Minibinder variants against a Fagaceae ankyrin repeat protein

The target is an ankyrin repeat-containing protein from Fagaceae, and the sequence used here may be a single domain of it. The site is a mostly helical surface with adjoining loops, where nonpolar side chains lie among polar and charged ones.

Target sequence: MASMPESDDKLNGELYNALLKEEMENVIKLCERVPDRAMHVVTIHKDTVLHLATYSKQAELVLGLMQALPDPLTEKMTCKNDTGNTVLHEAATLDDDCSVQIAKKMLEKAPELLNICNELGESVLFQAARYGKTRIFDFLADKISEYDVAEQKQFSQRTDKTTMLHIAILARHFGKFPPAHTYNY

Starting binder, 70 residues: VLWLLPPGMTADEFFRFIDRIYAFLVLVMGPEPDDYGDEEEDDLIPLLELSKRELRRKFKRDMREYKRQQ

Structure prediction before any mutation:
């Protein structure tokens, strides 16, 4: 019959705390106690263990969780949290020293991640541009270059037609541009 | 000032990254039509209303000013 909600709340609290404390071995051990492993939903915002590990920039843990993920569960890697972000959206925000390695592994396990947009219509390429992450941007753009040019357009804008160029510049305000005038800034 | 740039990235590196984004957009969306008129960039216009070409021009101008003040 149904699962035991109180037991799930307790385990989710343990998982969340272990993730916050960066207790890699404990996170992996706790994941073994749930059917979905690293794809187990932990938060009310529908973040999985893998979402949280990636968001918190725990690169070694992310790689370990993906390596331990049973093949049948890779179909769940396309799941979205409440903002519509997949784990690859989160990977697009990682530092250049690990981002491409993690993204390569994610795309090996679930190639369709490249094409998934979040709730705002933002592609993973758009996210890399937003955060100024040059190496993962170049890697993703190279993968996207394998598509027909008409198909590549979908990666360039979100739903409101804001382009990657707009967001990359807007996200990085230049406070040293002309001093504020009495009219605007 | 450096808090406006991605960590560990120089202004020149960021400028080149923006140029790469622009090049990608021109490839996949095409350039905007050429401007033959006496079009002035109005600092009161929100950045989101600018075309890709106008935004790139404004960004280049602002970056030259940023470098001059270094």
């Amino acid at each position: 019959m149904a699962s035991m909600p109180e037991s799930d709340d307790k385990l989710n609290g343990e998982l969340y705390n272990a993730l916050l404390k960066e207790e890699m071995e404990n996170v992996i051990k706790l994941c073994e106690r749930v059917p979905d492993r690293a794809m187990h939903v932990v938060t009310i915002h529908k973040d999985t263990v893998l979402h949280l590990a990636t968001y918190s920039k725990q690169a070694e843990l992310v790689l370990g969780l993906m390596q331990a993920l049973p093949d049948p569960l890779t179909e769940k890697m396309t799941c979205k949290n409440d903002t519509g972000n997949t784990v690859l959206h989160e990977a697009a925000t990682l530092d250049d020293d690990c981002s491409v390695q993690i993204a390569k592994k994610m795309l090996e396990k679930a190639p369709e991640l490249l094409n998934i947009c979040n709730e705002l219509g933002e592609s993973v390429l758009f996210q890399a541009a937003r955060y100024g992450k040059t190496r993962i941007f170049d890697f993703l753009a190279d993968k996207i270059s394998e598509y027909d040019v008409a198909e590549q357009k979908q990666f360039s804008q979100r739903t409101d037609k804001t382009t990657m160029l707009h967001i990359a510049i807007l996200a990085r305000h230049f406070g040293k541009f002309p001093p504020a005038h009495t009219y605007n800034y | 000032v450096l808090w406006l740039l991605p960590p560990g990235m120089t202004a020149d590196e960021f400028f080149r990254f923006i140029d790469r984004i622009y090049a990608f957009l021109v490839l996949v969306m095409g350039p905007e039509p050429d401007d033959y008129g006496d079009e002035e960039e109005d600092d009161l216009i929100p950045l989101l209303e600018l075309s890709k070409r106008e935004l790139r021009r404004k960004f280049k101008r602002d970056m030259r000013e940023y470098k001059r003040q270094q």

Every structure and binding outcome described here is computed, and none is measured. Residues numbered up to 70 below belong to the binder, and those above 100 to the target. Each trial mutates the baseline, the best design so far, which is initially the starting binder.

Trial 1 is Ile18→Val/Leu50→Ala. In the binder's first helix, Ile18 rests against target Ala168 and Ile169, while loop residue Leu50 hydrogen-bonds through its backbone to target His166. The pair is expected to hurt, and the baseline stays. The variant cannot be placed reliably on the target. Both side chains shrink, so lost packing is plausible, but their effects cannot be separated.

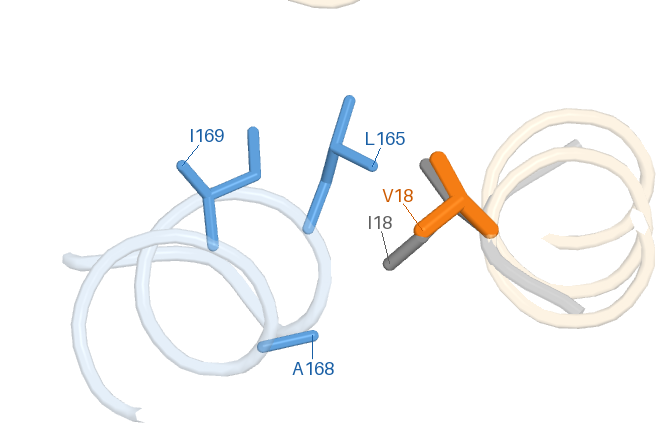
Ile18→Val beside target Leu165, Ala168 and Ile169, with the old side chain in gray, the new one in orange and target residues in blue. These views use one predicted model apiece and draw its polar contacts as dashes; the text follows the consensus of the predictions, so the two can differ.

Trial 2 makes Leu55→Gln/Met63→Ile in the third helix. Leu55 sits against target Leu165, His166 and Ile169, whereas Met63 has no lasting contact. This variant is expected to be a much weaker binder. No dependable bound arrangement emerges, possibly because glutamine brings an amide that needs hydrogen-bond partners into a largely nonpolar patch.

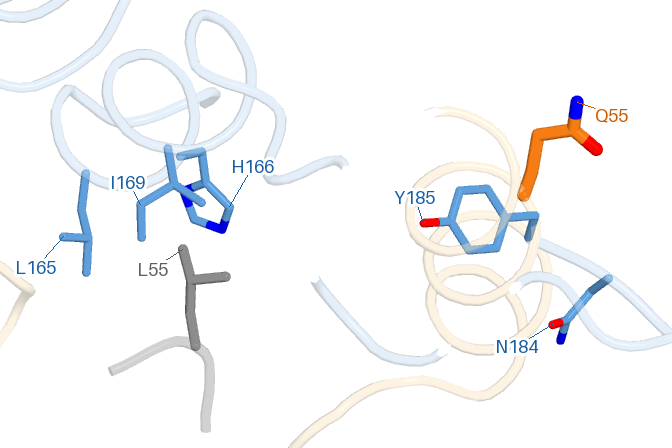
Leu55→Gln near target Leu165, His166 and Ile169, with the variant overlaid on the baseline pose.

Trial 3 combines Leu47→Ser/Leu48→Tyr/Tyr66→Trp/Gln70→Leu. Both loop leucines touch target Leu170, and Leu48 also meets His166. Tyr66 and Gln70 have no regular partner on the target. The combination is expected to hurt badly. Its docking is uncertain, but a small polar serine and a bulky tyrosine may be poor substitutes for leucines covering a nonpolar side chain.

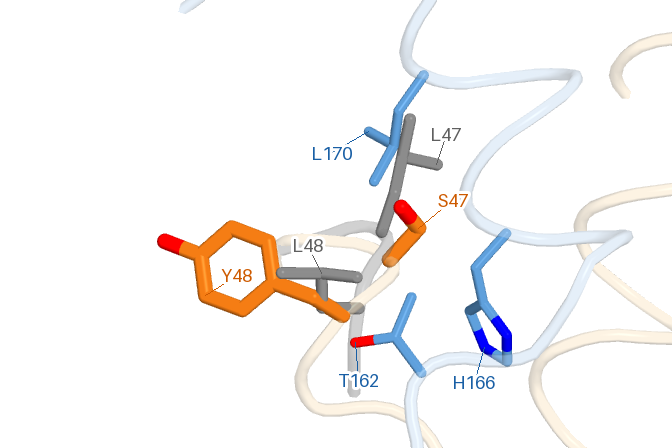
Leu47→Ser/Leu48→Tyr superimposed on the baseline pose, near target Thr162, His166 and Leu170.

Trial 4 is Phe17→Gln/Arg20→Asn/Met29→Thr/Met63→Tyr. Along the first helix, Phe17 lies against target Ala129, Gly132, Thr134 and Phe137, Arg20 forms a salt bridge with Asp138, and Met29 touches Lys153 and Gln157. Met63 lacks a consistent contact. A far weaker binder is expected, and the model does not settle on a complex. Losing the aromatic ring, the charge pair or methionine's reach could each contribute.

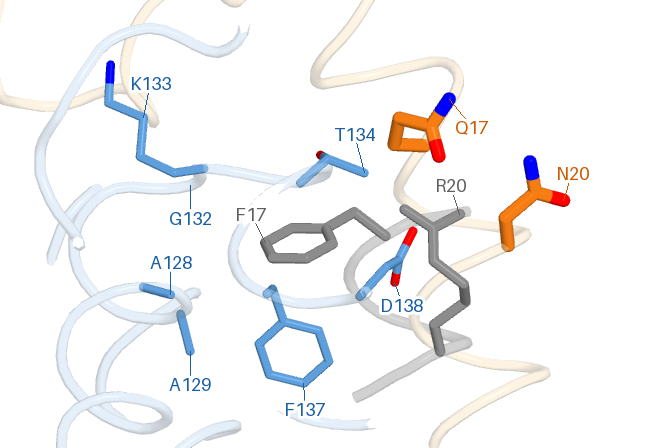
Phe17→Gln/Arg20→Asn overlaid on the baseline pose, with target Ala129, Thr134, Phe137 and Asp138.

Trial 5 pairs Phe24→Ser/Asp43→Ala. Phe24, in the first helix, contacts target Leu125 and Met164, while Asp43, in the second, does not engage the target steadily. These mutations are expected to hurt. There is no trustworthy pose to inspect, though serine is probably too small and polar to cover the surface under the ring.

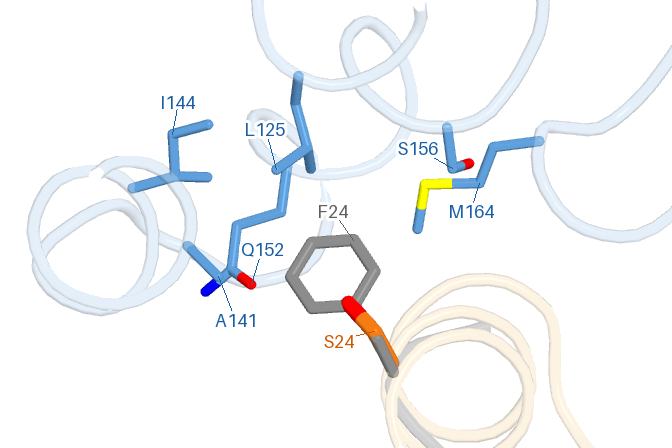
Phe24→Ser with target Leu125, Ala141, Ser156 and Met164.

Trial 6 is Phe17→Ser/Asp62→Phe. Phe17 occupies the patch between target Ala129 and Phe137, and third-helix Asp62 has no stable contact in this baseline. The variant is expected to bind much more weakly. Its placement is unresolved. Together with trial 4, this suggests that the ring at 17 matters, although neither trial changes it alone.

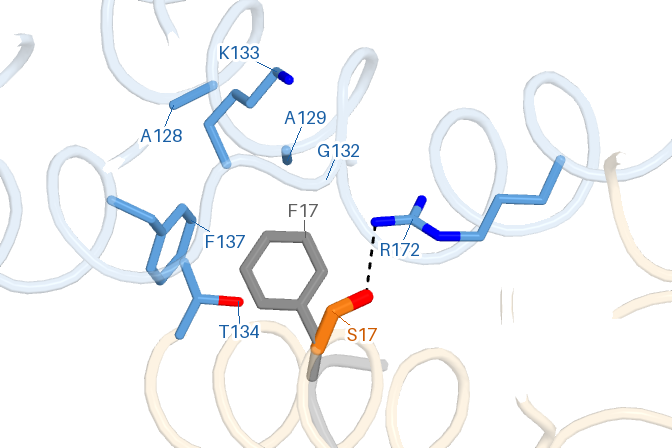
Phe17→Ser among target Ala129, Gly132, Thr134 and Phe137.

Trial 7 makes only Phe24→Tyr, adding a hydroxyl to the ring that touches target Leu125 and Met164. The mutation is expected to hurt. No reliable complex shows where the hydroxyl goes, but it may be crowded or buried without a partner. A preference for a fully nonpolar side chain would fit both this and the serine variant.

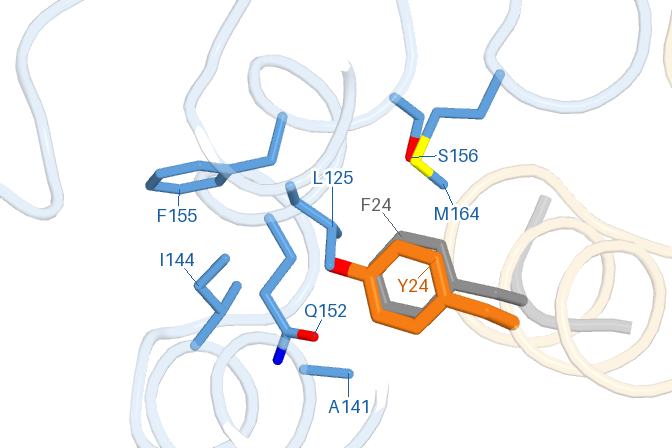
Phe24→Tyr near target Leu125, Ala141, Ile144 and Met164.

Trial 8 is Arg20→His, at the residue that forms the salt bridge to target Asp138. This is expected to help, and the variant becomes the baseline. His20 hydrogen-bonds to Asp138 and leans on Phe137, while binder Leu25 gains contact with target Met164. The ring may offset the lost charge pair by combining packing with a polar interaction.

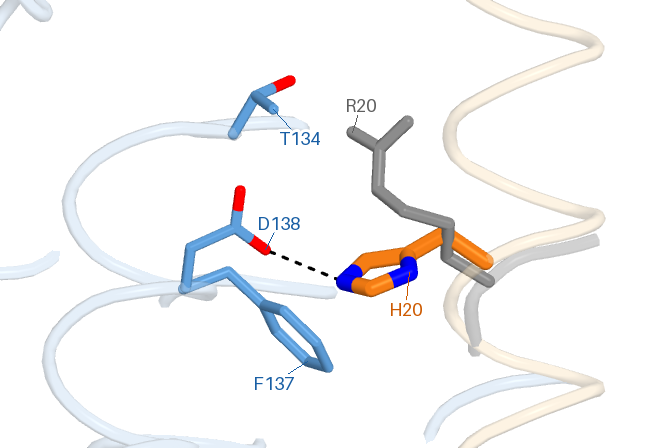
Arg20→His beside target Thr134, Phe137 and Asp138.

Trial 9 introduces Leu47→Lys/Leu48→Tyr. In the current baseline, Leu47 touches target Leu170 and His173, and Leu48 touches His166 and Leu170. The result is expected to be a far weaker binder, and it has no well-defined position on the target. With only this loop altered, the case for keeping its leucines is firmer than in trial 3. Both trials contain Tyr48, however, so the cost of changing Leu47 alone is unknown.

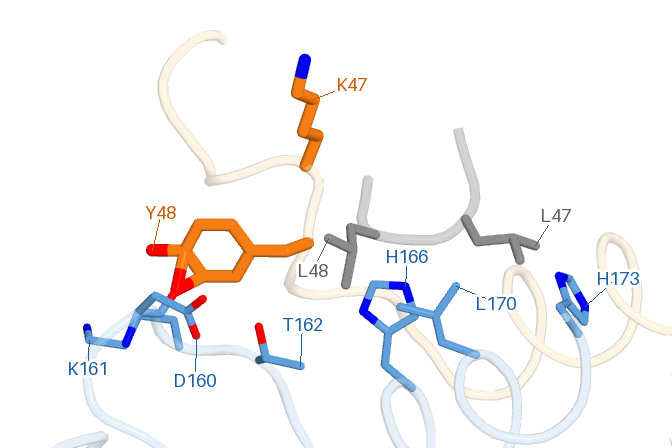
Leu47→Lys/Leu48→Tyr with target Thr162, His166, Leu170 and His173.

Trial 10 is Leu2→Asn/Lys52→Pro. Leu2, in the N-terminal loop, lies against target Phe174 and shares a backbone hydrogen bond with it. Lys52, early in the third helix, touches target Thr163 and Leu165. A stronger binder is expected, and both mutations are carried forward. Asn2 keeps the Phe174 interactions and adds a hydrogen bond to the backbone of target Gly175. Pro52 meets His166, and binder Leu25 trades target Ser156 for Thr163. The added bond could be responsible, as could proline stiffening the start of the helix.

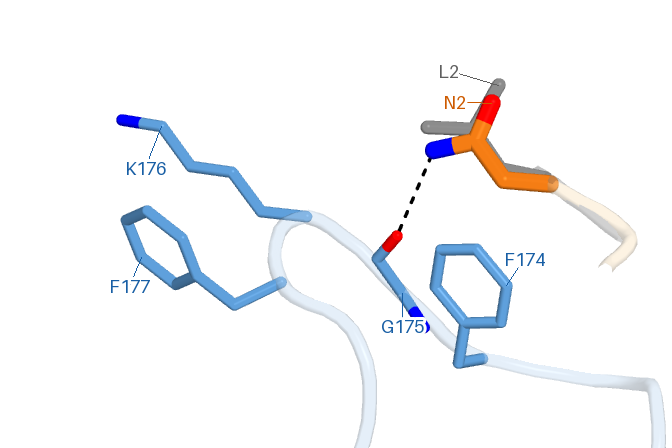
Leu2→Asn alongside target Phe174, Gly175, Lys176 and Phe177.

Trial 11 makes Leu4→Lys/Leu25→Glu. Loop residue Leu4 pairs its backbone with target Arg172 and touches Phe174. Leu25, in the first helix, covers target Thr163, Met164 and Leu165. The pair is expected to hurt and is not kept. Lys4 preserves the old contacts, while Glu25 still touches Leu165 and hydrogen-bonds to Thr163 and the backbone of Met164 and Leu165. Binder Asn2 loses its Gly175 bond, and Leu48 shifts from target His166 to Tyr183. The new hydrogen bonds may not repay the cost of taking a carboxylate out of water.

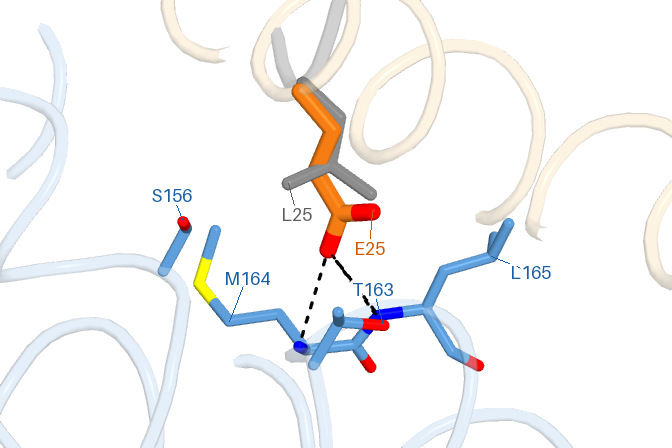
Leu25→Glu near target Ser156, Thr163, Met164 and Leu165.

Trial 12 is Leu4→Asn alone, again beside target Arg172 and Phe174. Binding is expected to be about the same, so the baseline stands. Asn4 retains both interactions, although Asn2 loses its bond to Gly175. Position 4 seems to work largely through its backbone, which casts suspicion on Glu25 in the previous trial.

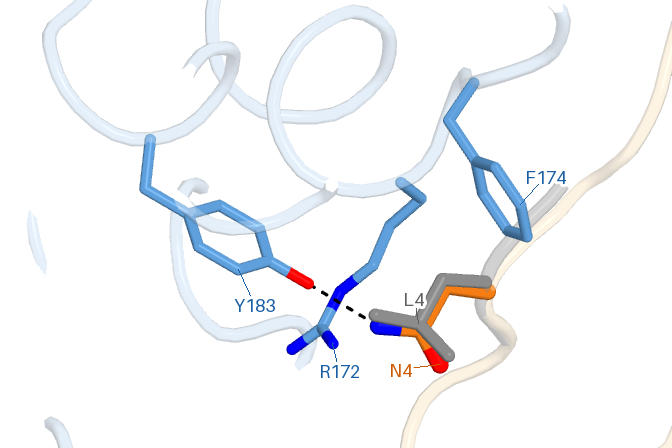
Leu4→Asn with target Arg172, Phe174 and Tyr183.

Trial 13 combines Met9→Asn/Ile21→Tyr/Pro52→Gln/Leu55→Val. Loop residue Met9 only grazes target Gly132 and Thr134, while first-helix Ile21 nestles among Ala129, Phe137, Met164 and Leu165. Pro52 and Leu55 both meet His166, and Leu55 also reaches Leu165 and Ile169. The set is expected to hurt severely, and no convincing bound structure results. Tyrosine may be too large for the space at 21, and valine too short at 55, but neither is isolated.

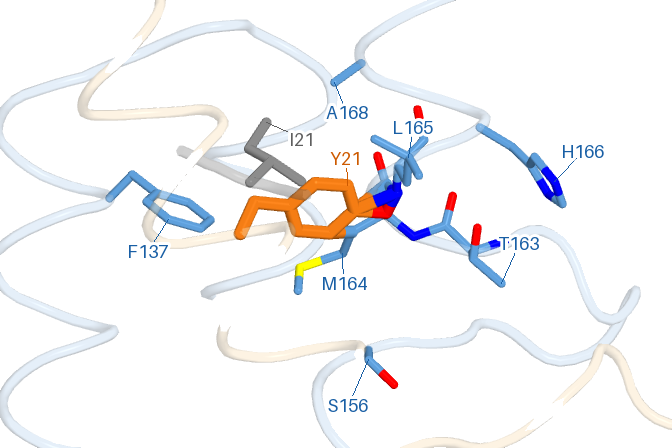
Ile21→Tyr among target Phe137, Met164, Leu165 and Ala168.

Trial 14 is Met9→Thr/Leu55→Ile, changing the light contact with target Gly132 and Thr134 and the leucine against Leu165, His166 and Ile169. This design is expected to be a much weaker binder. Ile55 keeps the same partners, Thr9 has no persistent contact, Asn2 loses its Gly175 bond, and binder Pro6 leaves target Gly132. These modest differences do not readily explain so large a drop. Isoleucine, like valine, branches close to the backbone and may fit this helix position poorly.

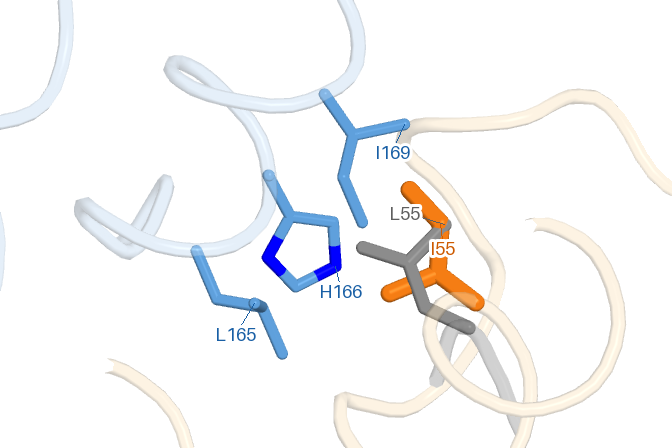
Leu55→Ile against target Leu165, His166 and Ile169.

Trial 15 makes His20→Arg/Arg56→His. His20 touches target Phe137 and hydrogen-bonds to Asp138, while third-helix Arg56 has no regular contact. Together they are expected to help, and both enter the baseline. Arg20 restores the salt bridge, His56 brushes target Leu165, and binder Leu25 regains Ser156. Since trial 8 favors the opposite exchange at 20, the gain may come from His56 or from the altered background.

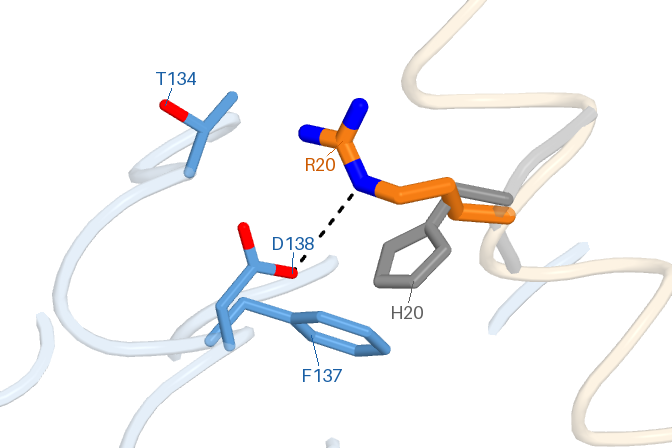
His20→Arg beside target Thr134, Phe137 and Asp138.

Trial 16 is Trp3→Tyr/Leu4→Asn/Phe15→Glu/Leu27→Arg. Trp3 lies on target Ile169, Arg172 and His173, and Leu4 engages Arg172 and Phe174. In the first helix, Phe15 has no sustained contact and Leu27 just reaches target Val149 and Gln152. The variant is expected to be a stronger binder and becomes the baseline. Tyr3 keeps Arg172 and His173, Asn4 preserves the leucine's interactions, Glu15 remains unengaged, and Arg27 hydrogen-bonds to Gln152. That bond or a reduction in exposed nonpolar surface could explain the gain. Asn4, neutral by itself earlier, is a less likely source.

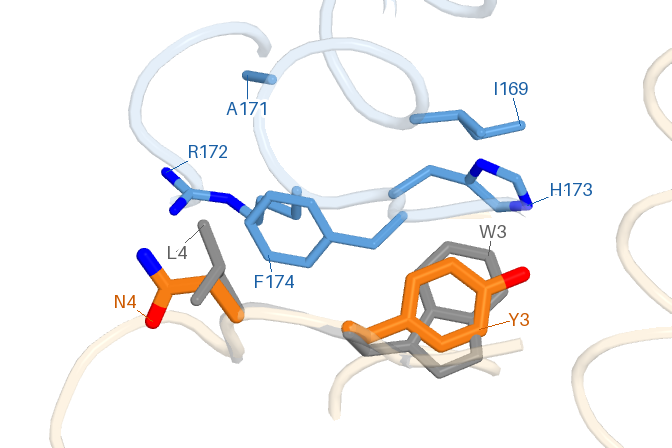
Trp3→Tyr/Leu4→Asn near target Ile169, Arg172, His173 and Phe174.

Trial 17 makes Tyr3→Phe/Asn4→Gln in the loop running along target Arg172, His173 and Phe174. Little change in binding is expected, and the baseline is retained. Phe3 touches His173 but no longer Arg172, while Gln4 keeps its predecessor's contacts and adds a hydrogen bond from its backbone to Arg172. The loss and gain may cancel, or both may be minor.

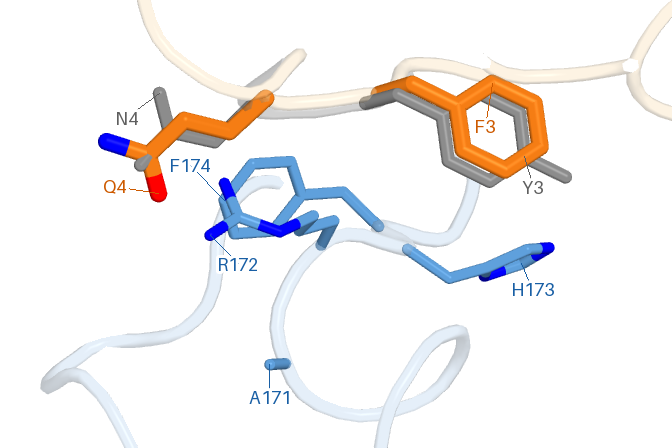
Tyr3→Phe/Asn4→Gln with target Ala171, Arg172, His173 and Phe174.

Trial 18 is Pro6→Glu/Phe17→Tyr/Leu25→Ser/Leu55→His. Loop residue Pro6 touches target Gly132 and Arg172, and Phe17 contacts Ala129, Gly132, Thr134 and Phe137. Leu25 covers Ser156, Thr163 and Leu165, and Leu55 meets Leu165, His166 and Ile169. The combination is expected to hurt greatly and is dropped. Glu6 forms a salt bridge with Arg172, and Tyr17 hydrogen-bonds to the backbone of Ala128 and Ala129 but leaves Phe137. Ser25 has no steady partner, His55 loses Leu165, and binder Leu47 and Leu48 lose His173 and His166, respectively. The new polar interactions apparently cannot replace the lost packing.

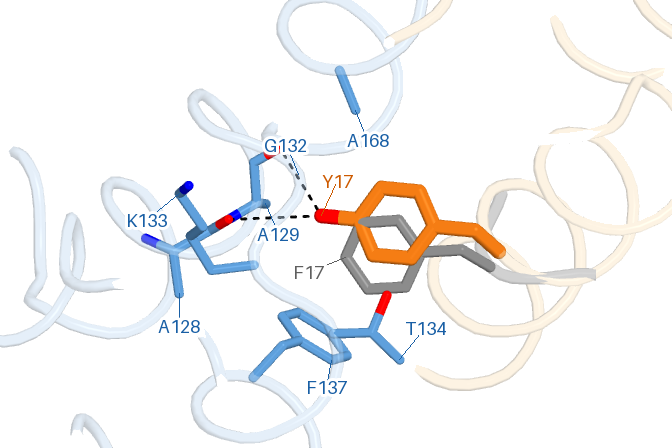
Phe17→Tyr among target Ala128, Ala129, Gly132, Thr134 and Phe137.

The best design overall comes from trial 16. It differs from the start by Leu2→Asn/Trp3→Tyr/Leu4→Asn/Phe15→Glu/Leu27→Arg/Lys52→Pro/Arg56→His. It is expected to be a much stronger binder than the starting design, and its interface is predicted with confidence.

Final sequence: VNYNLPPGMTADEFERFIDRIYAFLVRVMGPEPDDYGDEEEDDLIPLLELSPRELHRKFKRDMREYKRQQ

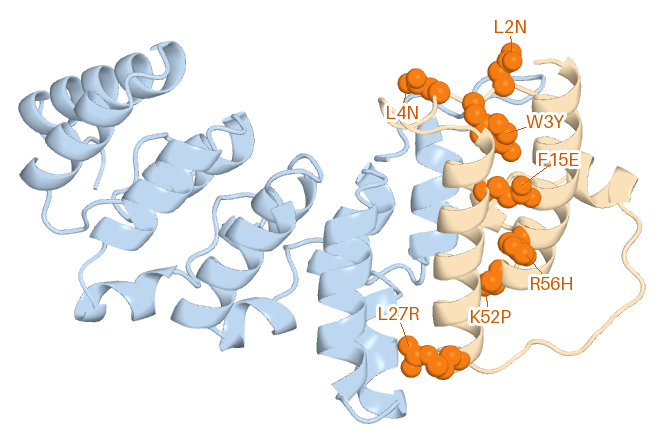
The final complex, with the target in pale blue, the binder in pale orange and side chains that differ from the start as orange spheres.

The predictions favor a binder whose first helix presents a closely fitted nonpolar face. Phe17 and Ile21 lie against target Ala129 and Phe137, Ile18 against Ala168 and Ile169, Phe24 against Leu125 and Met164, and Leu25 against Leu165. Binder leucines at 47, 48 and 55 extend that coverage over target His166, Ile169 and Leu170. Of these positions only 24 is changed alone, so the other preferences are inferred from combined mutations.

Around that center, the predictions favor arginine or histidine at 20 facing target Asp138, and an N-terminal loop whose backbone pairs with Arg172 and Phe174, with some freedom in the side chains at 3 and 4. Asn2, Glu15, Arg27, Pro52 and His56 belong to favored combinations, though none earns individual credit. The predictions argue against shrinking the central side chains, making them polar or charged, or assuming that a close relative such as tyrosine for phenylalanine will fit. Even where polar replacements in the center form new hydrogen bonds, the variants carrying them are expected to bind more weakly.